# A nanobody against a Nostoc tetratricopeptide repeat protein

The starting design was a nanobody (VHH) that lay across helices and a connecting loop of its target, a tetratricopeptide repeat protein from Nostoc sp. Every structure and binding effect described here was predicted by computation, not measured.

Target sequence: MKQKPDDVVAYVRLAKLLSDQNKTEAALALFQQALKIEPSVQIYTDLGMWLLDIQKPEEAIAAFQEALRLNPGHQNAAQAFNKLQHNSHDR

Starting nanobody: QVQLQESGGGLVQAGGSLRLSCAASGTTSGIDYTGWYRQAPGKERELVAGIESGGSTDYADSVKSRFTISRDNAKNTVYLQMNSLKPEDTAVYYCAAQIYSRDFSSYWGQGTQVTVSS

Here is the predicted structure of the unmutated complex.
Amino acid sequence: MKQKPDDVVAYVRLAKLLSDQNKTEAALALFQQALKIEPSVQIYTDLGMWLLDIQKPEEAIAAFQEALRLNPGHQNAAQAFNKLQHNSHDR
Amino acid sequence: QVQLQESGGGLVQAGGSLRLSCAASGTTSGIDYTGWYRQAPGKERELVAGIESGGSTDYADSVKSRFTISRDNAKNTVYLQMNSLKPEDTAVYYCAAQIYSRDFSSYWGQGTQVTVSS
């Protein structure tokens, strides 16, 4: 399947619209398709933020880790990861 | 703190091989991921290969099958074996270690130059 960067952005935008309609399974599939086309720091970070919005913090941590593997200097992913680690380990 | 010392860079002819080493010292027991990154002039730094503490590896498509990342736990050293080198592999190569157990931390080596002549 031939893909352009514009196609990846459209998939992420559609995923967010579908999530607003409570179609979370369809939204996840679009994030996954976008990552197959172009695994990038921004898409992994967007996925992590979306997973937080739908109350899946363990999966969000994994997404932020993938972003940080690609770019360890990405501040937004690091800050989100740190916040979640404090919450997820709090007992 | 983790300190990383890279070695093994240099000048090599196209088709040749080099092995880069990333020796870790200091508080190394918590390292969750070690990656090799490269930056060519005018380009952004990119992940080349990485290895998890559990042994899983991943590679950039451009180096898949030509490069192999490995780890010697006894020496706290991660290696990048680079075979079939091409001029486009010319870059400064950095290793970086990542720790996830609490706050995210990363530690970088100084970089080692790899130059592949045609």

Numbering runs sequentially along each chain and follows no antibody scheme.

The binder's CDR3 loop supplied much of the interface. Its Q98 and F104 met target L68 and P72, its Y100 and F104 rested against target F81, and its D103 reached target N82 and H86. Framework residues Y37 and W108 also leaned on the target's loop proline, P72. Target R69 was held by binder Y33 and E52, and its backbone formed a hydrogen bond with binder Y37.

Each new design was made from the current lead, the best design up to that point, and compared with it.

## Y33Q+E52Y

With Y33Q+E52Y, the binder was predicted to bind far less tightly than the starting design. Y33 in CDR1 and E52 in CDR2 had both lain against target R69, with E52 forming a salt bridge. The variant had no reliable pose. An aromatic face and a carboxylate are both natural partners for arginine, and removing them together may have been too costly, although their effects could not be separated.

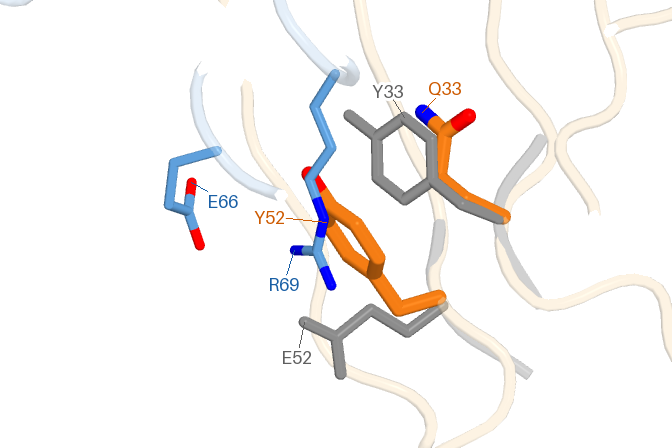
Y33Q+E52Y laid onto the earlier pose, with old side chains gray, new ones orange, and target E66 and R69 blue. Each close-up shows one of several predicted models, with close polar atoms joined by dashes; some don't hold up in repeat predictions, and the text doesn't count them.

## Y100V+S101N

Y100V+S101N was computed to be strongly unfavorable for binding. In CDR3, Y100 had covered target Q65 and F81 and made a backbone hydrogen bond to Q85, which binder S101 only grazed. The variant could not be placed with confidence. Valine lacks the reach and flat surface of tyrosine, a plausible cause, though the asparagine may have contributed.

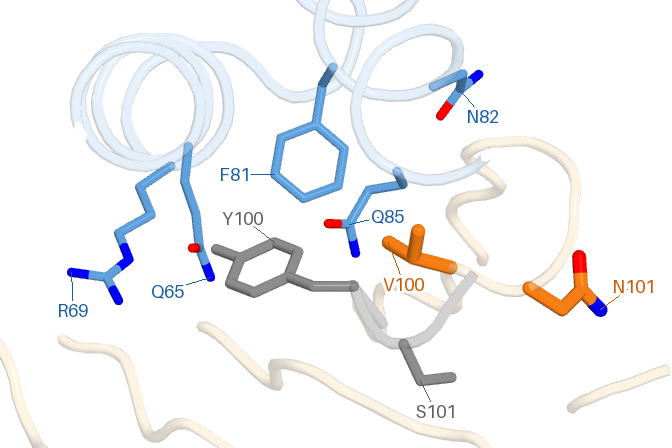
Y100V+S101N beside target Q65, R69, F81, N82 and Q85.

## Q98V

With Q98V in place, the modelled binder engaged the target far worse than the current lead did. Q98 in CDR3 had touched target P72 and hydrogen-bonded to the backbone of L68, whereas valine gave no dependable complex. Being shorter, nonpolar and branched at the beta carbon, valine probably gave up the bond without supplying useful packing.

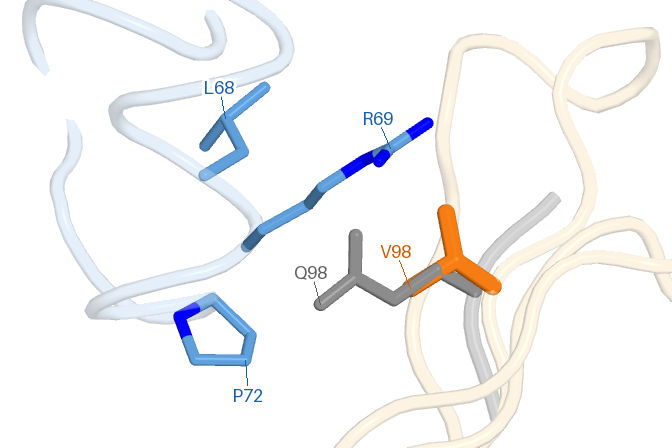
Q98V laid onto the earlier pose, with target L68, R69 and P72.

## D103F

Under the D103F variant, interaction with the target was predicted to be heavily disfavored. The CDR3 aspartate had rested on target N82 and formed a hydrogen bond with H86. No convincing pose emerged for phenylalanine, whose rigid, nonpolar ring may have been a poor match for these polar neighbors.

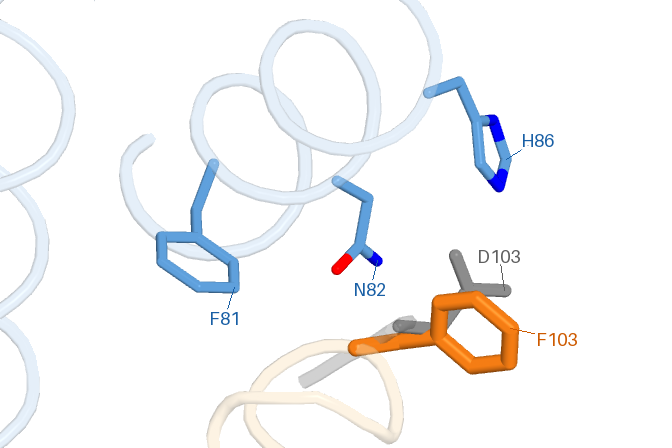
D103F laid onto the earlier pose, with target F81, N82 and H86.

## F104V

When F104V was made, binding was expected to be much poorer. The ring of F104 in CDR3 had spanned target L68, P72 and F81 while its backbone bonded to N82. The variant's placement was uncertain. Valine is also hydrophobic, which suggested that this patch needed the size and shape of a ring as well as a nonpolar partner.

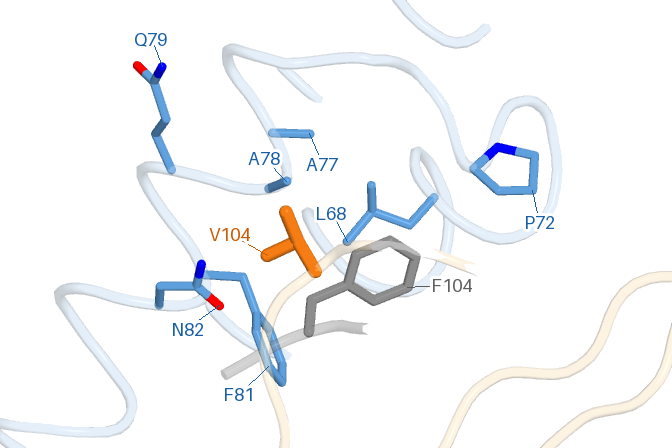
F104V laid onto the earlier pose, with target residues including L68, P72, F81 and N82.

## Q98L

With Q98L, the binder was predicted to bind more tightly. Leucine kept the contact with target P72 and gave up glutamine's hydrogen bond to the L68 backbone, while binder Y100 gained one to the backbone of target Q65. Leucine reaches farther than valine and branches farther from the main chain, which may have let it fit this largely nonpolar spot. This design became the current lead.

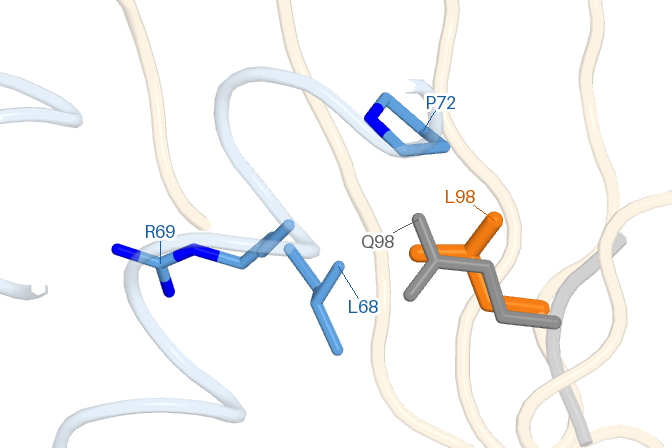
Q98L beside target L68, R69 and P72.

## L98F+R102T

L98F+R102T was highly unfavorable for predicted binding. L98 had sat against target P72, and R102, also in CDR3, had bonded through its backbone to target H86. No trustworthy pose remained. The phenyl ring may have been too bulky, or threonine may have altered the loop, and the paired substitutions left the question open.

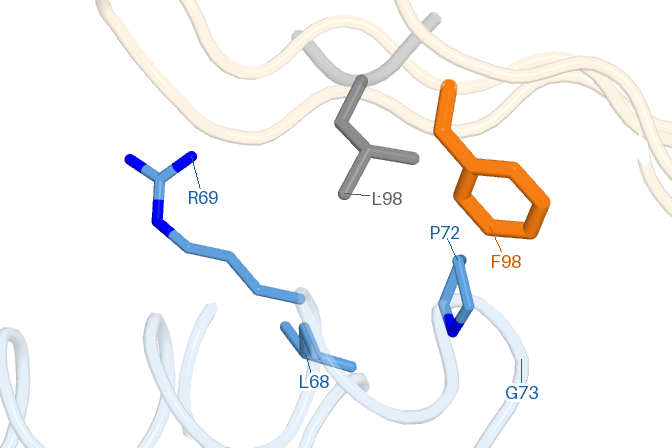
L98F beside target L68, R69, P72 and G73.

## S101N+D103S

With S101N+D103S in place, computed binding was about as good as in the current lead, which was retained. Binder residue 101 went from brushing target F81 and Q85 to making a backbone hydrogen bond with Q85. Serine at 103 lost aspartate's bond to target H86 and only skimmed F81, N82 and H86. Either the changes offset each other or neither mattered much.

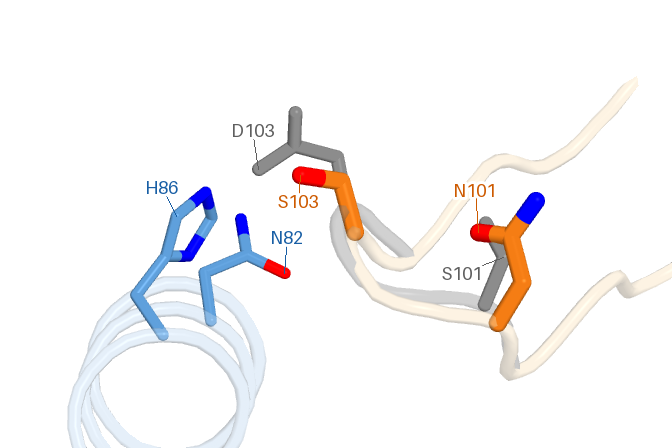
S101N+D103S with target N82 and H86.

## L98H

Under the L98H variant, the modelled interaction was strongly disfavored. The binder took a different pose, in which residue 98 lay against target A10 instead of P72. A polar ring may have fitted poorly where leucine had met the proline, and the new contact was best read as a symptom of displacement.

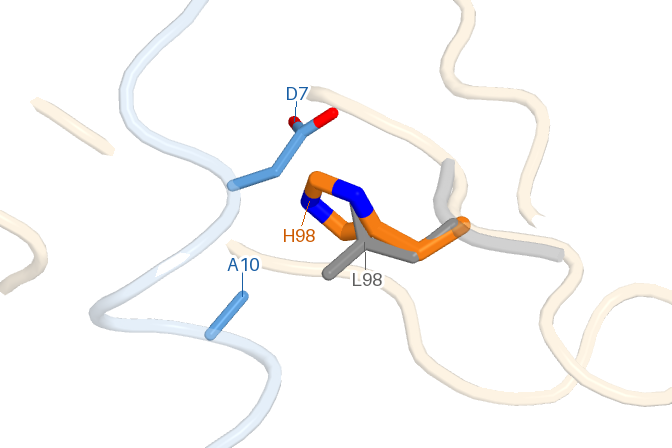
L98H with target D7 and A10, the earlier binder laid onto the new pose.

## L98I

When L98I was made, binding was predicted to be far poorer. Leucine had contacted target P72, but its isomer yielded no credible complex. The two residues have much the same size and hydrophobicity, so shape was the likely cause. Isoleucine shares valine's beta branch, and both fared badly at this position.

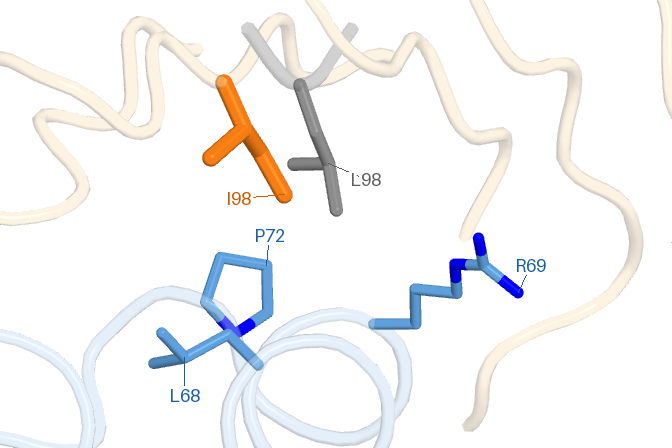
L98I beside target L68, R69 and P72.

## S101G+F104Y

With S101G+F104Y, the modelled binder appeared to hold the target more tightly. Y104 preserved phenylalanine's packing against target L68, P72 and F81 and its backbone bond to N82. It also reached target A78 and hydrogen-bonded to the P72 backbone, as an added hydroxyl would allow. G101 made a backbone bond to target Q85, which serine had only grazed, and binder Y100 switched its hydrogen bond from the target's Q65 backbone to R69.

Tyrosine's added contacts and glycine's backbone freedom could each have helped. Both substitutions were carried forward with Q98L.

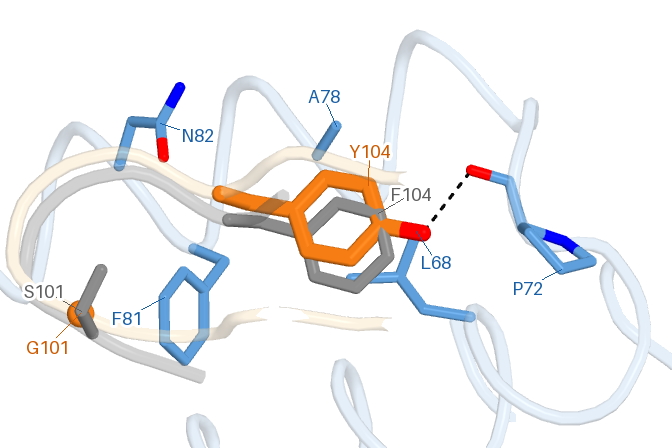
S101G+F104Y with target L68, P72, A78, F81 and N82.

## L98Y+Y104H

L98Y+Y104H was predicted to be very unfavorable for binding. In the current lead, L98 and Y104 had converged on target L68 and P72. The variant adopted another pose, with Y98 against target D7 and A10 and H104 touching and hydrogen-bonding to target Y11. Changing both residues presumably disrupted the nonpolar cluster at the original site.

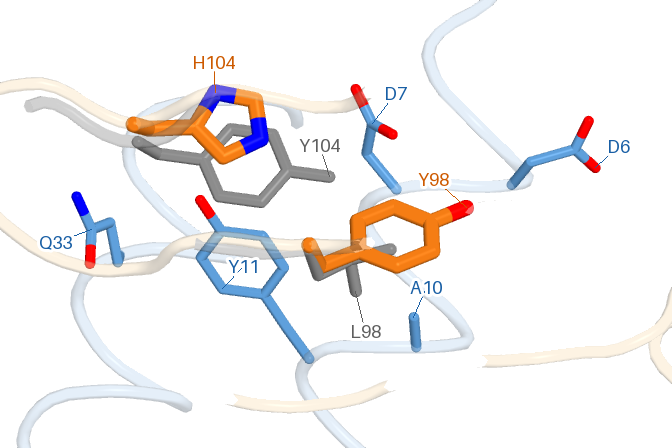
L98Y+Y104H near target D7, A10 and Y11, the earlier binder laid onto the new pose.

## Y33F

With Y33F in place, the target was expected to be engaged about as well as by the current lead. Phenylalanine lay against target R69 as tyrosine had, suggesting that the hydroxyl of this CDR1 residue was dispensable. The substitution was not kept.

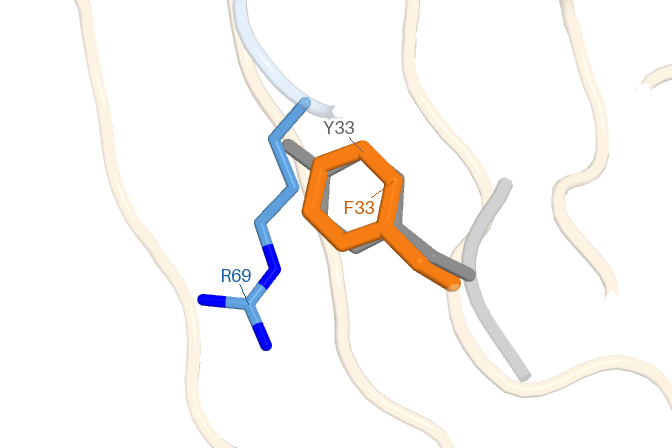
Y33F beside target R69.

## E52K+D103E

Under the E52K+D103E variant, the computed interaction was essentially unaffected, and the current lead stood. K52 made no lasting target contact, so the salt bridge from this position to target R69 vanished, but binder D58 formed one instead. E103 kept the hydrogen bond to target H86 and added one to N82. Binder L98 and Y100 lost their respective packing and hydrogen bond with target R69, and binder R102 lost a salt bridge to target D90. Gains may have balanced losses, with the arginine able to accept a different acidic partner.

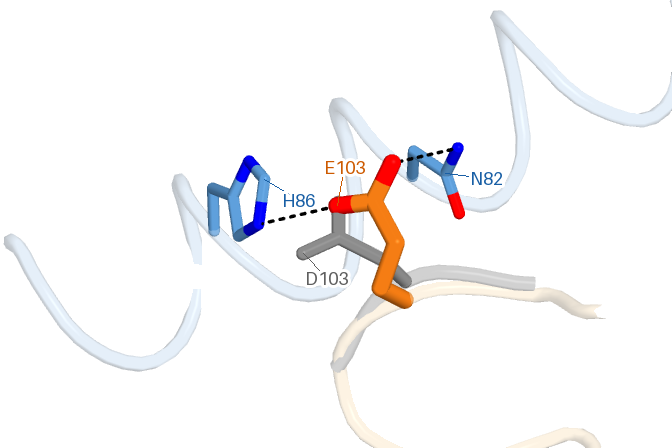
D103E beside target N82 and H86.

## L98A

When L98A was made, predicted binding was poorer. Leucine had touched target L68, R69 and P72, whereas alanine held no persistent contact. Binder A96 now met target P72, and binder L47 and D58 engaged target R69, while E52 let go of it and Y100 lost its hydrogen bond there. These adjustments apparently could not replace leucine's packing, although the penalty was milder than those seen earlier with isoleucine or histidine.

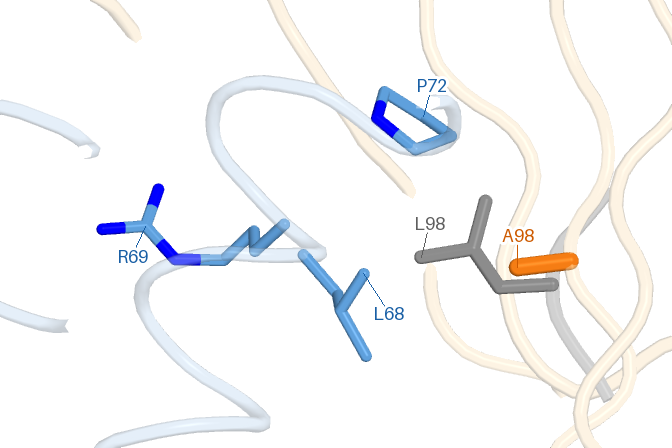
L98A beside target L68, R69 and P72.

## Y100F

With Y100F, the binder was computed to bind more tightly. The ring stayed against target Q65 and F81 and exchanged its hydrogen bond to R69 for packing against L68 and R69. Binder E52 lost its contact and salt bridge with that arginine. Without the hydroxyl, the ring may have settled more fully onto the nonpolar surface, outweighing the lost polar interactions. Y100F joined the current lead.

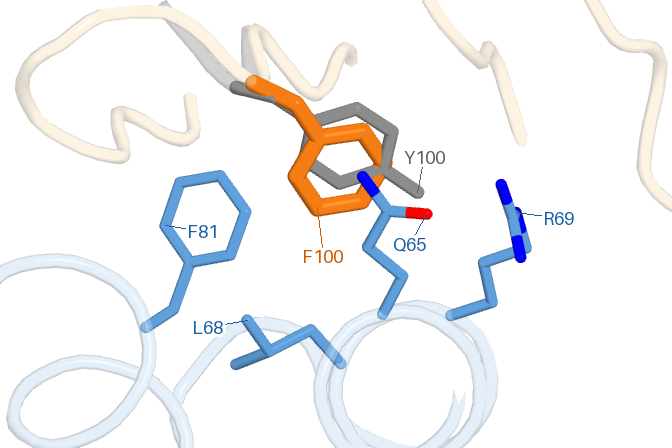
Y100F beside target Q65, L68, R69 and F81.

## Y104D

Y104D was severely unfavorable for modelled binding. Tyrosine had covered target L68, P72, A78 and F81 and bonded to the P72 backbone, but the aspartate variant could not be positioned reliably. A short, charged side chain would probably leave this hydrophobic patch unfilled and be costly to bury.

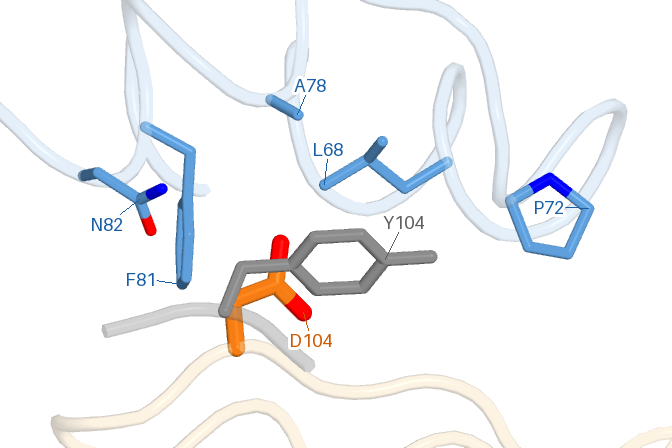
Y104D with target L68, P72, A78, F81 and N82.

## D103R

With D103R in place, predicted binding roughly matched that of the current lead, and the substitution was not adopted. Arginine lost aspartate's hydrogen bond to target H86 and only brushed N82, while binder R102 lost its backbone bond to H86. Tolerance of a charge reversal suggested that these bonds contributed little. A flexible, polar arginine can perhaps turn toward water more comfortably than the phenylalanine tried earlier.

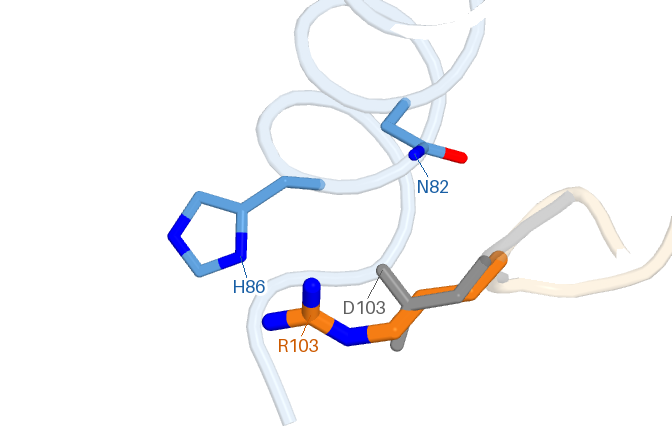
D103R beside target N82 and H86.

## The final design: Q98L+Y100F+S101G+F104Y

The best design overall carried Q98L+Y100F+S101G+F104Y, all in CDR3. It was predicted to bind far better than the starting design, and its interface was modelled with confidence.

Final nanobody: QVQLQESGGGLVQAGGSLRLSCAASGTTSGIDYTGWYRQAPGKERELVAGIESGGSTDYADSVKSRFTISRDNAKNTVYLQMNSLKPEDTAVYYCAALIFGRDYSSYWGQGTQVTVSS

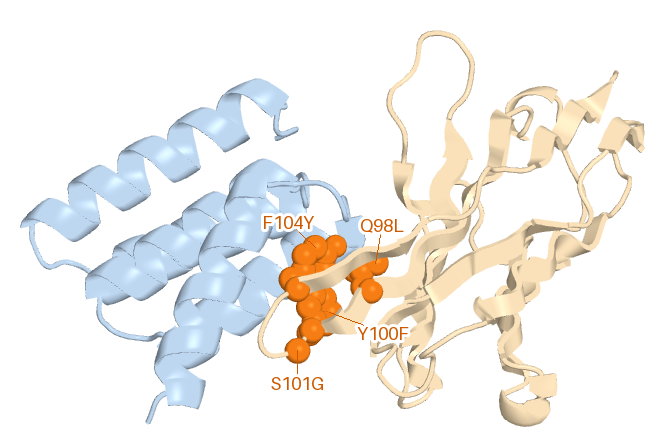
The whole final complex, with the target pale blue, the binder pale orange, and side chains that differ from the start as orange spheres.

## What the target wanted from a binder

The predictions favored closely fitted nonpolar packing over target L68, P72 and F81, carried by binder positions 98, 100 and 104. Leucine did best at 98, where glutamine and alanine were inferior. Phenylalanine outperformed tyrosine at 100. Position 104 called for a large aromatic ring, and did best as tyrosine together with glycine at 101.

Around this core, binder Y37 and W108 contacted target P72, and binder R102 reached target H86, H89 and D90, though none was varied alone. Either tyrosine or phenylalanine at binder position 33 suited target R69, and the salt bridge from binder E52 appeared dispensable. Binder position 103 tolerated polar side chains of either charge.

The predictions argued against beta-branched residues or rings at binder position 98, valine or aspartate at 104, and phenylalanine at 103. Designs that removed the ring at 33 or 100 also fared badly, though each carried a second substitution. Overall, side-chain shape at the hydrophobic core seemed to matter more than preserving every hydrogen bond or salt bridge.